# Mutating a nanobody against a BolA family regulator

The starting design is a 125-residue nanobody (VHH) that has no dependable placement on its target, a BolA family transcriptional regulator from a Legionellales bacterium. All structures and binding effects here are a model's estimates, and none is measured.

Target: MIDPRITALKDKLNSAFKPSFLDIIDDSHLHVGHAGAEDNKLHITIRIKAKALDNLKRIQQHKMIYSSMSKEIESHFHAISITIL

Starting nanobody: QVQLQESGGGLVQPGGSLRLSCAASGFTDSIMVMGWFRQAPGKEREFVAASNLAAGITNYADSVKGRFTISTDNAKNTVYLQMNSLNSGDTAVYYCAAGDEDIWFPSRRSEFDYWGQGTQVTVSS

Modelled complex:
């Protein structure tokens, strides 16, 4: 069963980047002991391939992804790992 | 390899202020979070403050909220800690820390991969 918070993020990223590949993995089980687990917030890995992210430095890719999110969406997550394909 | 160098520690009176700096050098492209921990004699290293460099999100230990402010200069891979209203409980060696994983609310030691040598802050009359 897919968490609605992940579905909301996926819709946002699809709209913002129109990626050729997008997958969002719930990693919360792998981050036992992190403060976010106590807050019922998610730990996720975003795997994405999109032309807008090509040839950018890693931190700029992360900034672009964050700038596409609303504060409501951001509030659901404690940790985000991003893999650019 | 990433190297972290703290500066700005020293002796300060209660109620005073101090600003710490930490500059990262080496292969800094991977750094996503930076922050500060501290260790008083006989105690475990504890979280003070940290920032996610991409999102600009900051996180603070309860004991320093309202008194300490973390900020970053991303162009220089530098993090700062402005410490106001200092008291004797703030006396410690302050360690700069940085990590490769993009953690939005960094607070745990395991979330940081690189550590500085520390700078002493002493609050005494």

Residues are numbered sequentially along each chain, not by an antibody scheme, and belong to the nanobody unless marked as the target's. Each round mutates the best design so far, called the parent sequence, and is compared with it.

## Glu111Tyr

What does Glu111Tyr do at a CDR3 position with no known partner?

Predicted affinity holds about level, and the parent sequence stays. The tyrosine hydrogen-bonds to target His31, but this brings no net benefit.

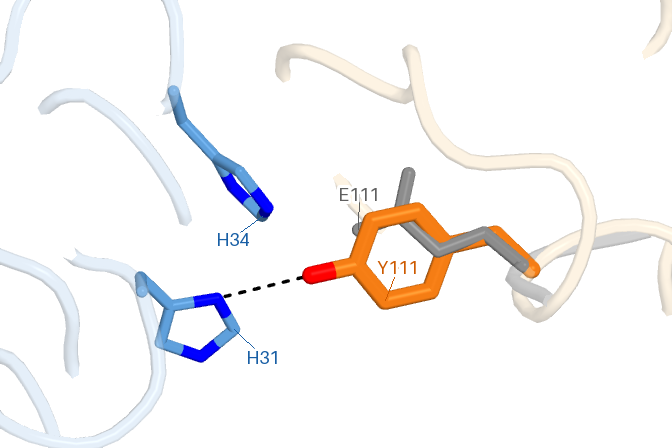
Glu111Tyr near target His31 and His34, with the old binder laid onto the new pose, the old side chain gray, the new one orange and target residues blue. These views use one predicted model apiece and draw its polar contacts as dashes; the text counts only contacts that most of the models share.

## Met32Thr/Asn52Leu

Neither Met32 in CDR1 nor Asn52 in CDR2 has defined contacts. How does Met32Thr/Asn52Leu fare?

Predicted affinity decreases, so both mutations are dropped. The placement is still uncertain, and the loss cannot be assigned to either one.

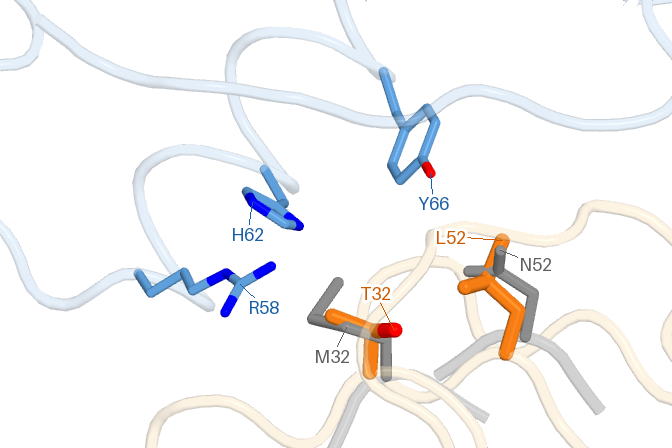
Met32Thr/Asn52Leu with target Arg58, His62 and Tyr66.

## Ala55Asp

Ala55 in CDR2 also lacks a known partner. What happens when Ala55Asp gives it a negative charge?

The result is a decrease in predicted affinity, and alanine stays. With the pose unresolved, no contact explains why.

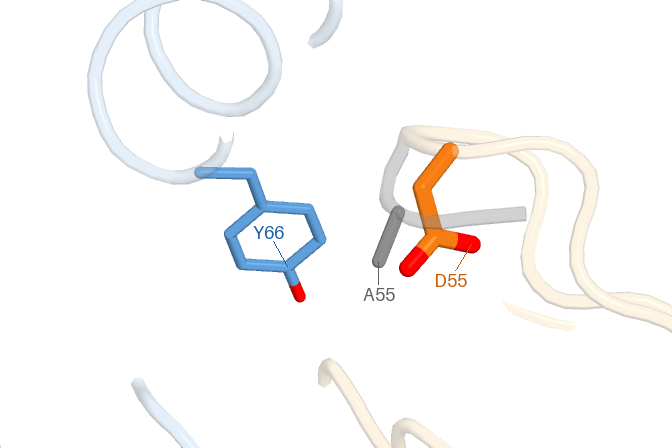
Ala55Asp beside target Tyr66.

## Ser110Arg

What comes of Ser110Arg, which puts a long, positive side chain at a CDR3 site without defined contacts?

Predicted affinity is essentially unchanged, and the mutation is set aside. The nanobody still has no settled position.

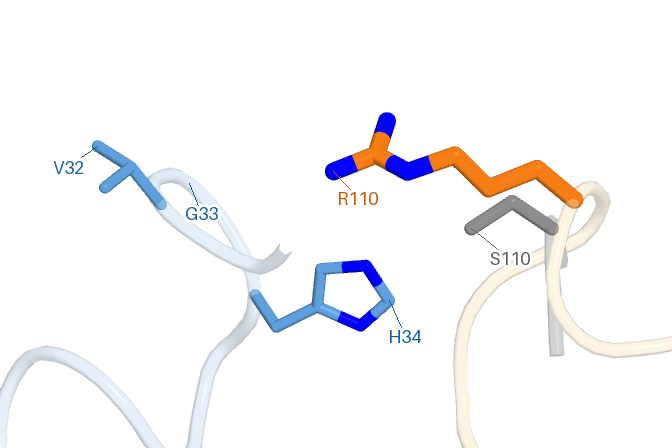
Ser110Arg near target Val32, Gly33 and His34.

## Asp102Thr

Asp102 in CDR3 has no established contacts. What is the effect of removing its charge with Asp102Thr?

There is little change in predicted affinity, so the parent sequence stands. A small, neutral side chain leaves the placement as doubtful as before.

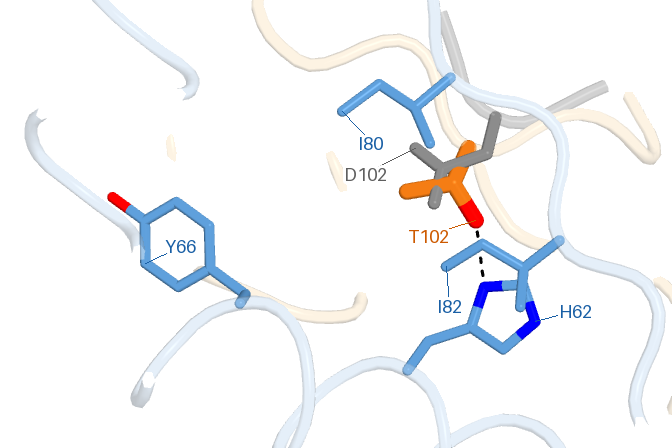
Asp102Thr with target His62, Tyr66, Ile80 and Ile82.

## Ser110Gly

How does Ser110Gly fare, taking the side chain away from this still unplaced CDR3 residue?

Predicted affinity stays about the same, and serine is retained. Glycine makes no consistent contact with the target. Since arginine is also neutral, the position seems to matter little at this stage.

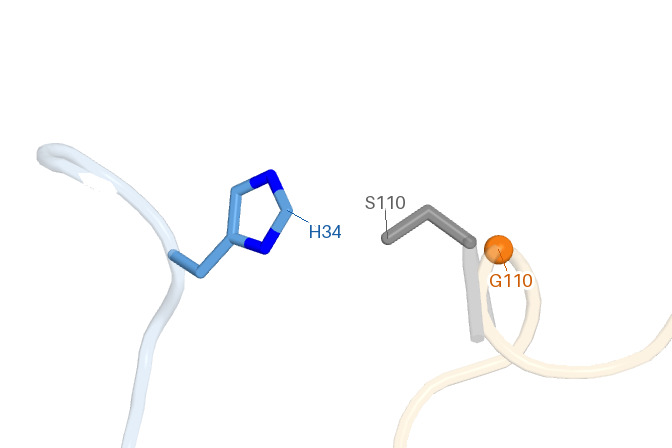
Ser110Gly near target His34.

## Glu101Leu

Glu101 is another acidic CDR3 residue with no defined partner. What does the hydrophobic swap Glu101Leu do?

It leaves predicted affinity roughly where it was and is not kept. Leucine only grazes target Ser81, probably burying too little surface to matter.

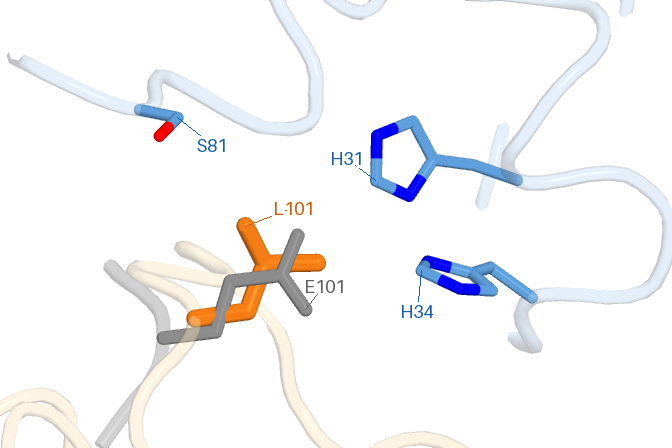
Glu101Leu with target His31, His34 and Ser81.

## Asp102Met

What happens when Asp102Met replaces this CDR3 aspartate, still without clear contacts, with a flexible, nonpolar side chain?

Predicted affinity increases, and the mutant becomes the parent sequence. The nanobody now has a defined position, with Met102 against His62 on a target helix. Methionine's reach, which threonine lacks, may help it settle there.

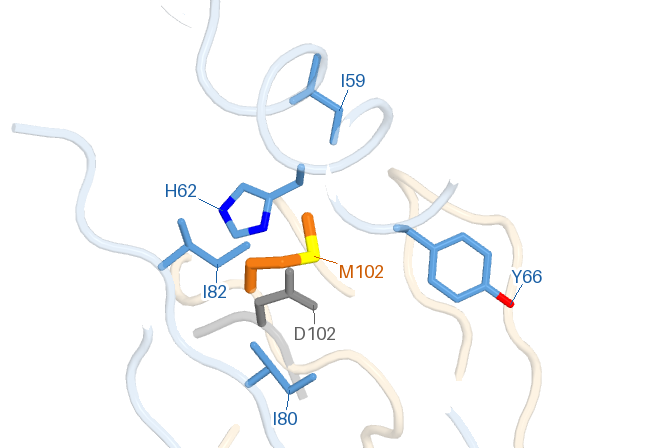
Asp102Met with target Ile59, His62, Tyr66, Ile80 and Ile82.

## Trp104Tyr

Trp104 in CDR3 rests against target Tyr66 and Ile80. How does the smaller ring of Trp104Tyr compare?

It increases predicted affinity and is carried forward. Tyr104 keeps both contacts, adds target Ile73 and forms a backbone-to-backbone hydrogen bond with target His78. Ile57 and Phe105 also meet target Glu74. The slimmer ring probably fits better between the target's helix and strand, letting the backbones approach.

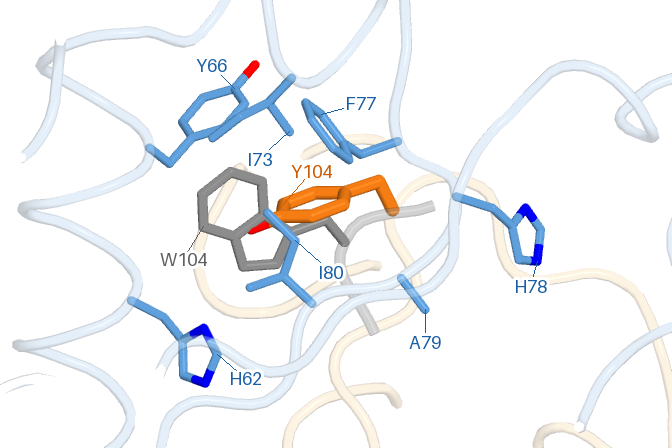
Trp104Tyr with target His62, Tyr66, Ile73, Phe77, His78, Ala79 and Ile80.

## Glu111Phe

Glu111 in CDR3 now hydrogen-bonds to target His78. What does Glu111Phe make of that site?

Predicted affinity decreases, and glutamate stays. The ring lies against target His78 but cannot replace the hydrogen bond, and Ala54 loses contact with target Lys63. A polar partner seems to suit this histidine. Tyrosine was neutral here, but it can hydrogen-bond and was tried before the pose settled.

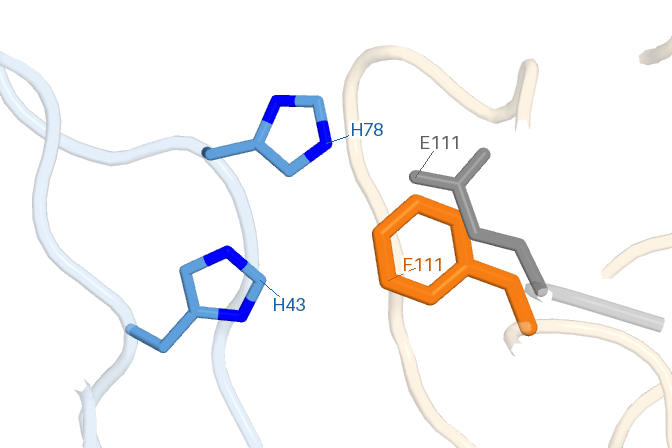
Glu111Phe near target His43 and His78.

## Ile103His

Ile103 in CDR3 leans on target His78 and Ala79. What follows from the polar ring of Ile103His?

A decrease in predicted affinity follows, and the mutation is discarded. His103 hydrogen-bonds to target Ser81, and the pose shifts. The backbone pairing slides two residues along the target: Met102 trades target Ile80 for Ile82, and Tyr104 trades target His78 for Ile80.

Tyr104 also bonds to the backbone of target His62, while Ile57 leaves target Glu74. The new hydrogen bonds apparently do not repay the loss of the earlier alignment.

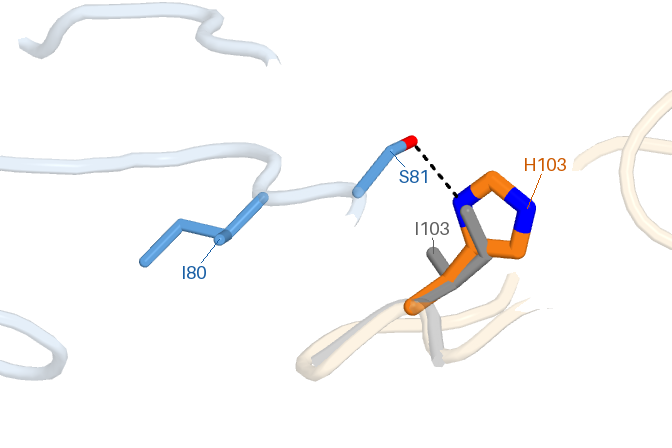
Ile103His near target Ile80 and Ser81, with the old binder laid onto the new pose.

## Ala54Pro

Ala54 in CDR2 sits against target His62 and Lys63. How does the rigid ring of Ala54Pro behave there?

Predicted affinity decreases, leaving the parent sequence in place. Proline keeps target His62 but exchanges target Lys63 for Ile59. Its constrained backbone may change how the loop lies along the helix.

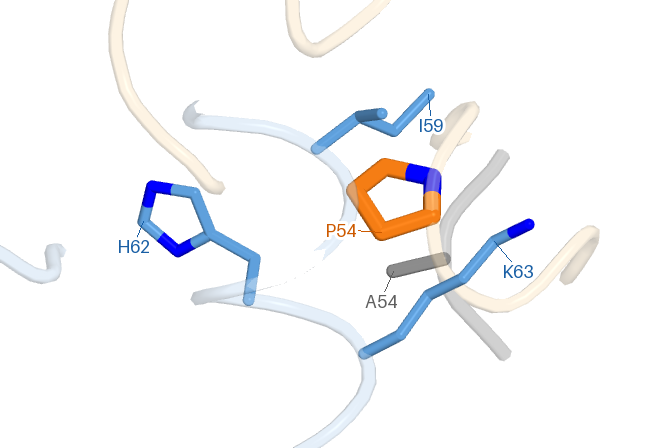
Ala54Pro with target Ile59, His62 and Lys63.

## Leu53Ile

Leu53 in CDR2 only brushes target Ile59 and Lys63. What does the isomeric swap Leu53Ile do?

Predicted affinity decreases sharply, and leucine is retained. The nanobody no longer has a reliable placement. Such light contacts do not explain so large a loss, though isoleucine branches next to the backbone and may disturb the loop's shape.

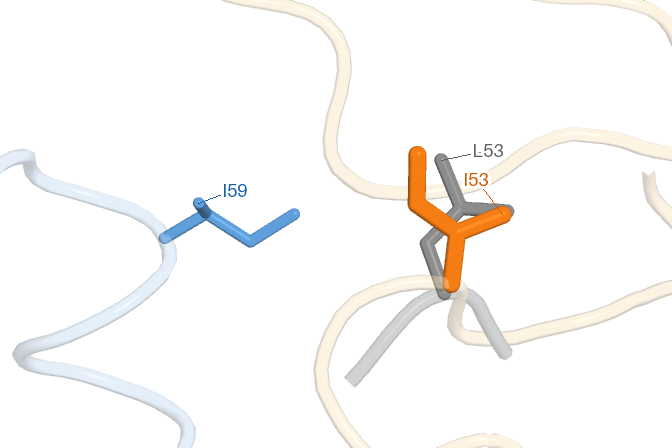
Leu53Ile beside target Ile59.

## Arg108Asn

Arg108 in CDR3 lies against target His34. What is the effect of shortening and neutralizing it with Arg108Asn?

Predicted affinity increases, and Asn108 joins the parent sequence. It makes only glancing contact with target His34, so added packing is not the reason. Shedding a bulky, charged side chain beside this part of the target may be what helps.

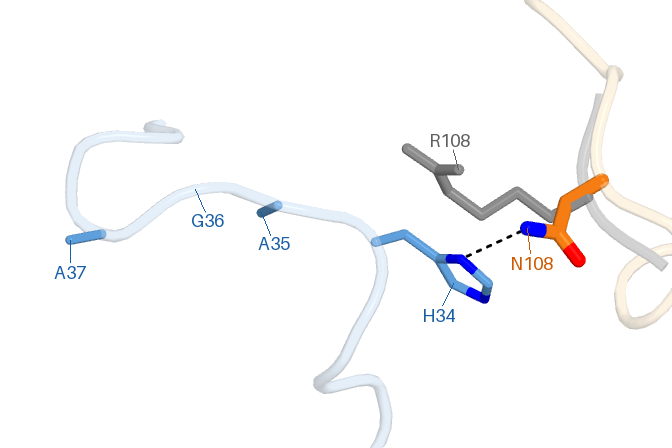
Arg108Asn with target His34, Ala35, Gly36 and Ala37.

## Asp29Glu/Met102Asp

Asp29 in CDR1 skims target Lys57 and Arg58, while Met102 in CDR3 touches target His62 and pairs its backbone with target Ile80. How does Asp29Glu/Met102Asp fare?

Together the mutations increase predicted affinity, and both are kept. Glu29 has no lasting target contact. Asp102 preserves the backbone pairing, nestles against target His62, Tyr66 and Ile80, and hydrogen-bonds to the first two.

Nearby, Ala54 gains target Tyr66. Tyr104 gives up target Ile73 and Ala79 to touch and hydrogen-bond with target Glu74, which Ile57 leaves.

The new polar network is a plausible cause, although neither mutation is tested alone. The starting design also has Asp102, so any benefit from it probably depends on other changes, such as Tyr104.

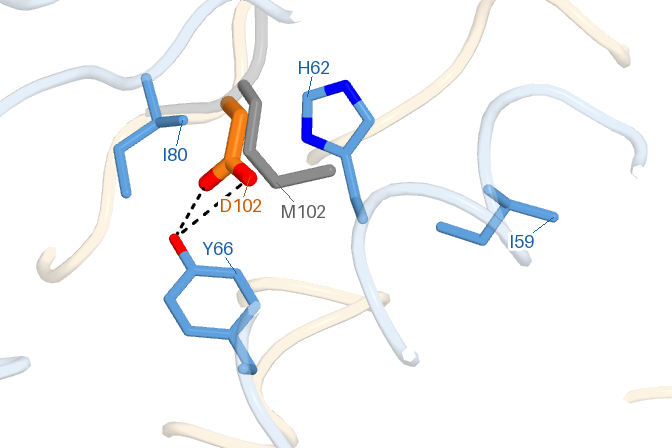
Met102Asp with target Ile59, His62, Tyr66 and Ile80.

## Phe105Ser

Phe105 in CDR3 now has no consistent contact with the target. What does Phe105Ser do?

An increase in predicted affinity makes this the new parent sequence. Serine has no regular partner either, so contacts do not account for the gain. A small polar residue may suit the loop better than an unused hydrophobic ring.

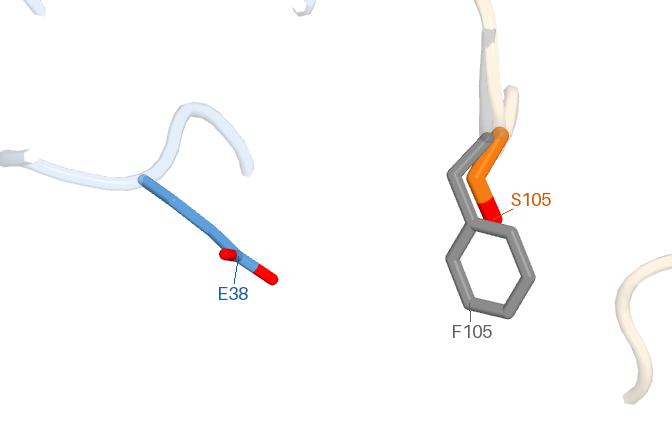
Phe105Ser near target Glu38.

## Leu53Gln

Leu53 in CDR2 still lightly meets target Ile59 and Lys63. How does the polar side chain of Leu53Gln compare?

Predicted affinity hardly moves, and leucine stays. Glutamine makes the same faint contacts. Like leucine, and unlike isoleucine, it has no branch next to the backbone, which suggests that shape matters more here than hydrophobicity.

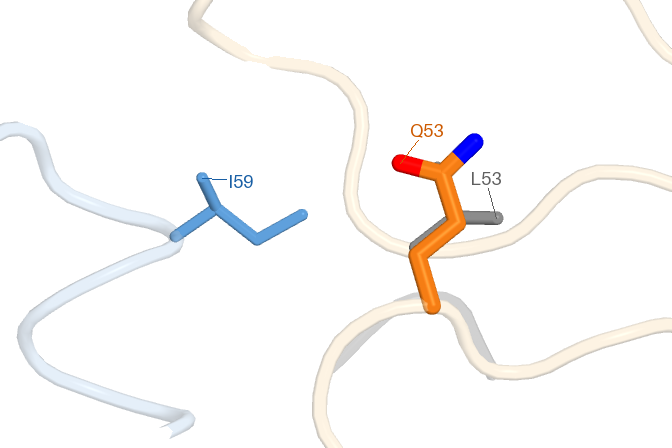
Leu53Gln beside target Ile59.

## Asp102Met/Tyr104Phe

In CDR3, Asp102 hydrogen-bonds to target His62 and Tyr66, while Tyr104 touches target Tyr66, Glu74 and Ser75 and hydrogen-bonds to that glutamate. What happens with Asp102Met/Tyr104Phe?

Predicted affinity decreases by a large margin, and neither mutation is kept. The backbone bonds to target Ile80 and His78 survive, but the side-chain hydrogen bonds of both residues vanish. Met102 rests on target His62 and Tyr66, and Phe104 on target Tyr66, Ile73 and Ile80. Ile103 gains target Ala79, while Ala54 loses target His62 and Lys63.

Nonpolar packing seems a poor substitute for the polar network. Methionine helped at 102 in an earlier setting, and the loss cannot be divided between these two mutations.

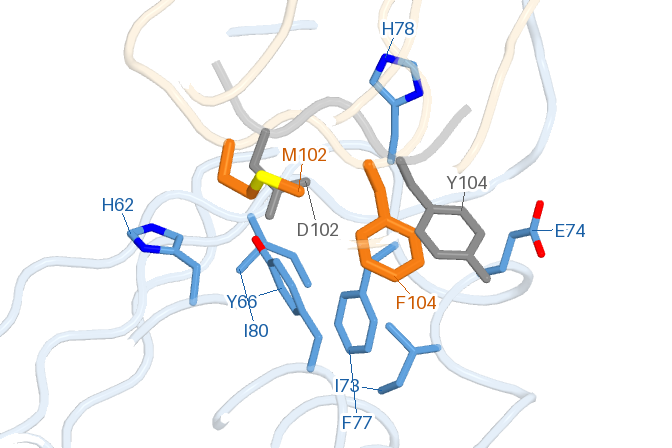
Asp102Met/Tyr104Phe with target His62, Tyr66, Ile73, Glu74, Phe77, His78 and Ile80.

## Ile103Glu

Ile103 in CDR3 rests on target His78. What does the negative charge of Ile103Glu bring?

It decreases predicted affinity, so isoleucine remains. Like histidine, glutamate hydrogen-bonds to target Ser81, and the pose shifts. Asp102 loses its packing and backbone bond with target Ile80, which pairs with Tyr104 instead. Tyr104 also meets target Ala79, and Ala54 loses target Lys63. Both polar replacements seem to draw CDR3 out of its preferred alignment.

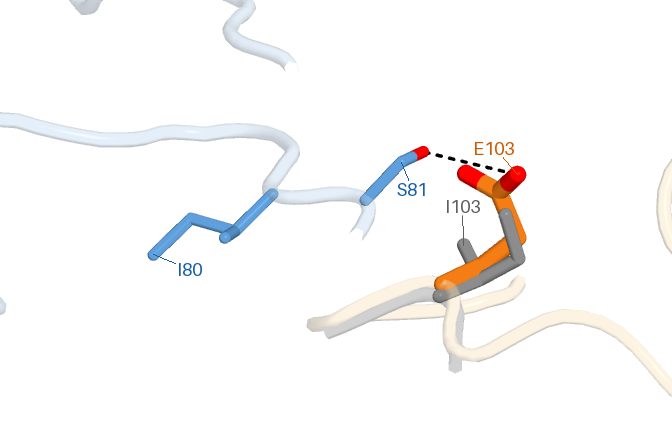
Ile103Glu near target Ile80 and Ser81, with the old binder laid onto the new pose.

## The resulting design

The best design carries Asp29Glu/Trp104Tyr/Phe105Ser/Arg108Asn, with position 102 back at its original aspartate. Its predicted affinity is far higher than the starting design's, and its interface is modelled with confidence.

Final nanobody: QVQLQESGGGLVQPGGSLRLSCAASGFTESIMVMGWFRQAPGKEREFVAASNLAAGITNYADSVKGRFTISTDNAKNTVYLQMNSLNSGDTAVYYCAAGDEDIYSPSNRSEFDYWGQGTQVTVSS

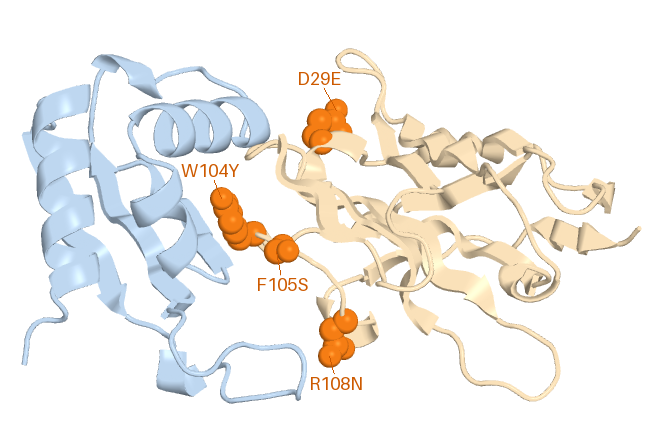
The whole final complex, with the target pale blue, the nanobody pale orange and the side chains that differ from the start as orange spheres.

## What does this target want from a binder?

The predictions favor a binder that covers the target's helical face from Arg58 to Tyr66 and pairs its backbone with target His78 and Ile80. CDR3 positions 102 to 104 form the core. The preferred set is an aspartate at 102 to hydrogen-bond with target His62 and Tyr66, a hydrophobic isoleucine at 103 against target His78, and a tyrosine at 104 that lies on target Tyr66 and bonds to target Glu74. Glu111 supplies a polar partner for target His78.

Around that core, Met32 covers target Arg58, Ile59 and His62, and the backbones of Ser30 and Asp100 hydrogen-bond to target Arg58. The small Ala54 fits against target His62, Lys63 and Tyr66, and Ala55 also meets that tyrosine. At the edge, smaller, neutral polar residues are favored at 105 and 108.

The predictions argue against isoleucine at 53, proline at 54, aspartate at 55, phenylalanine at 111, and making 102 and 104 nonpolar together. They also disfavor polar residues at 103, which gain a hydrogen bond to target Ser81 but shift the backbone pairing at the center of the interface.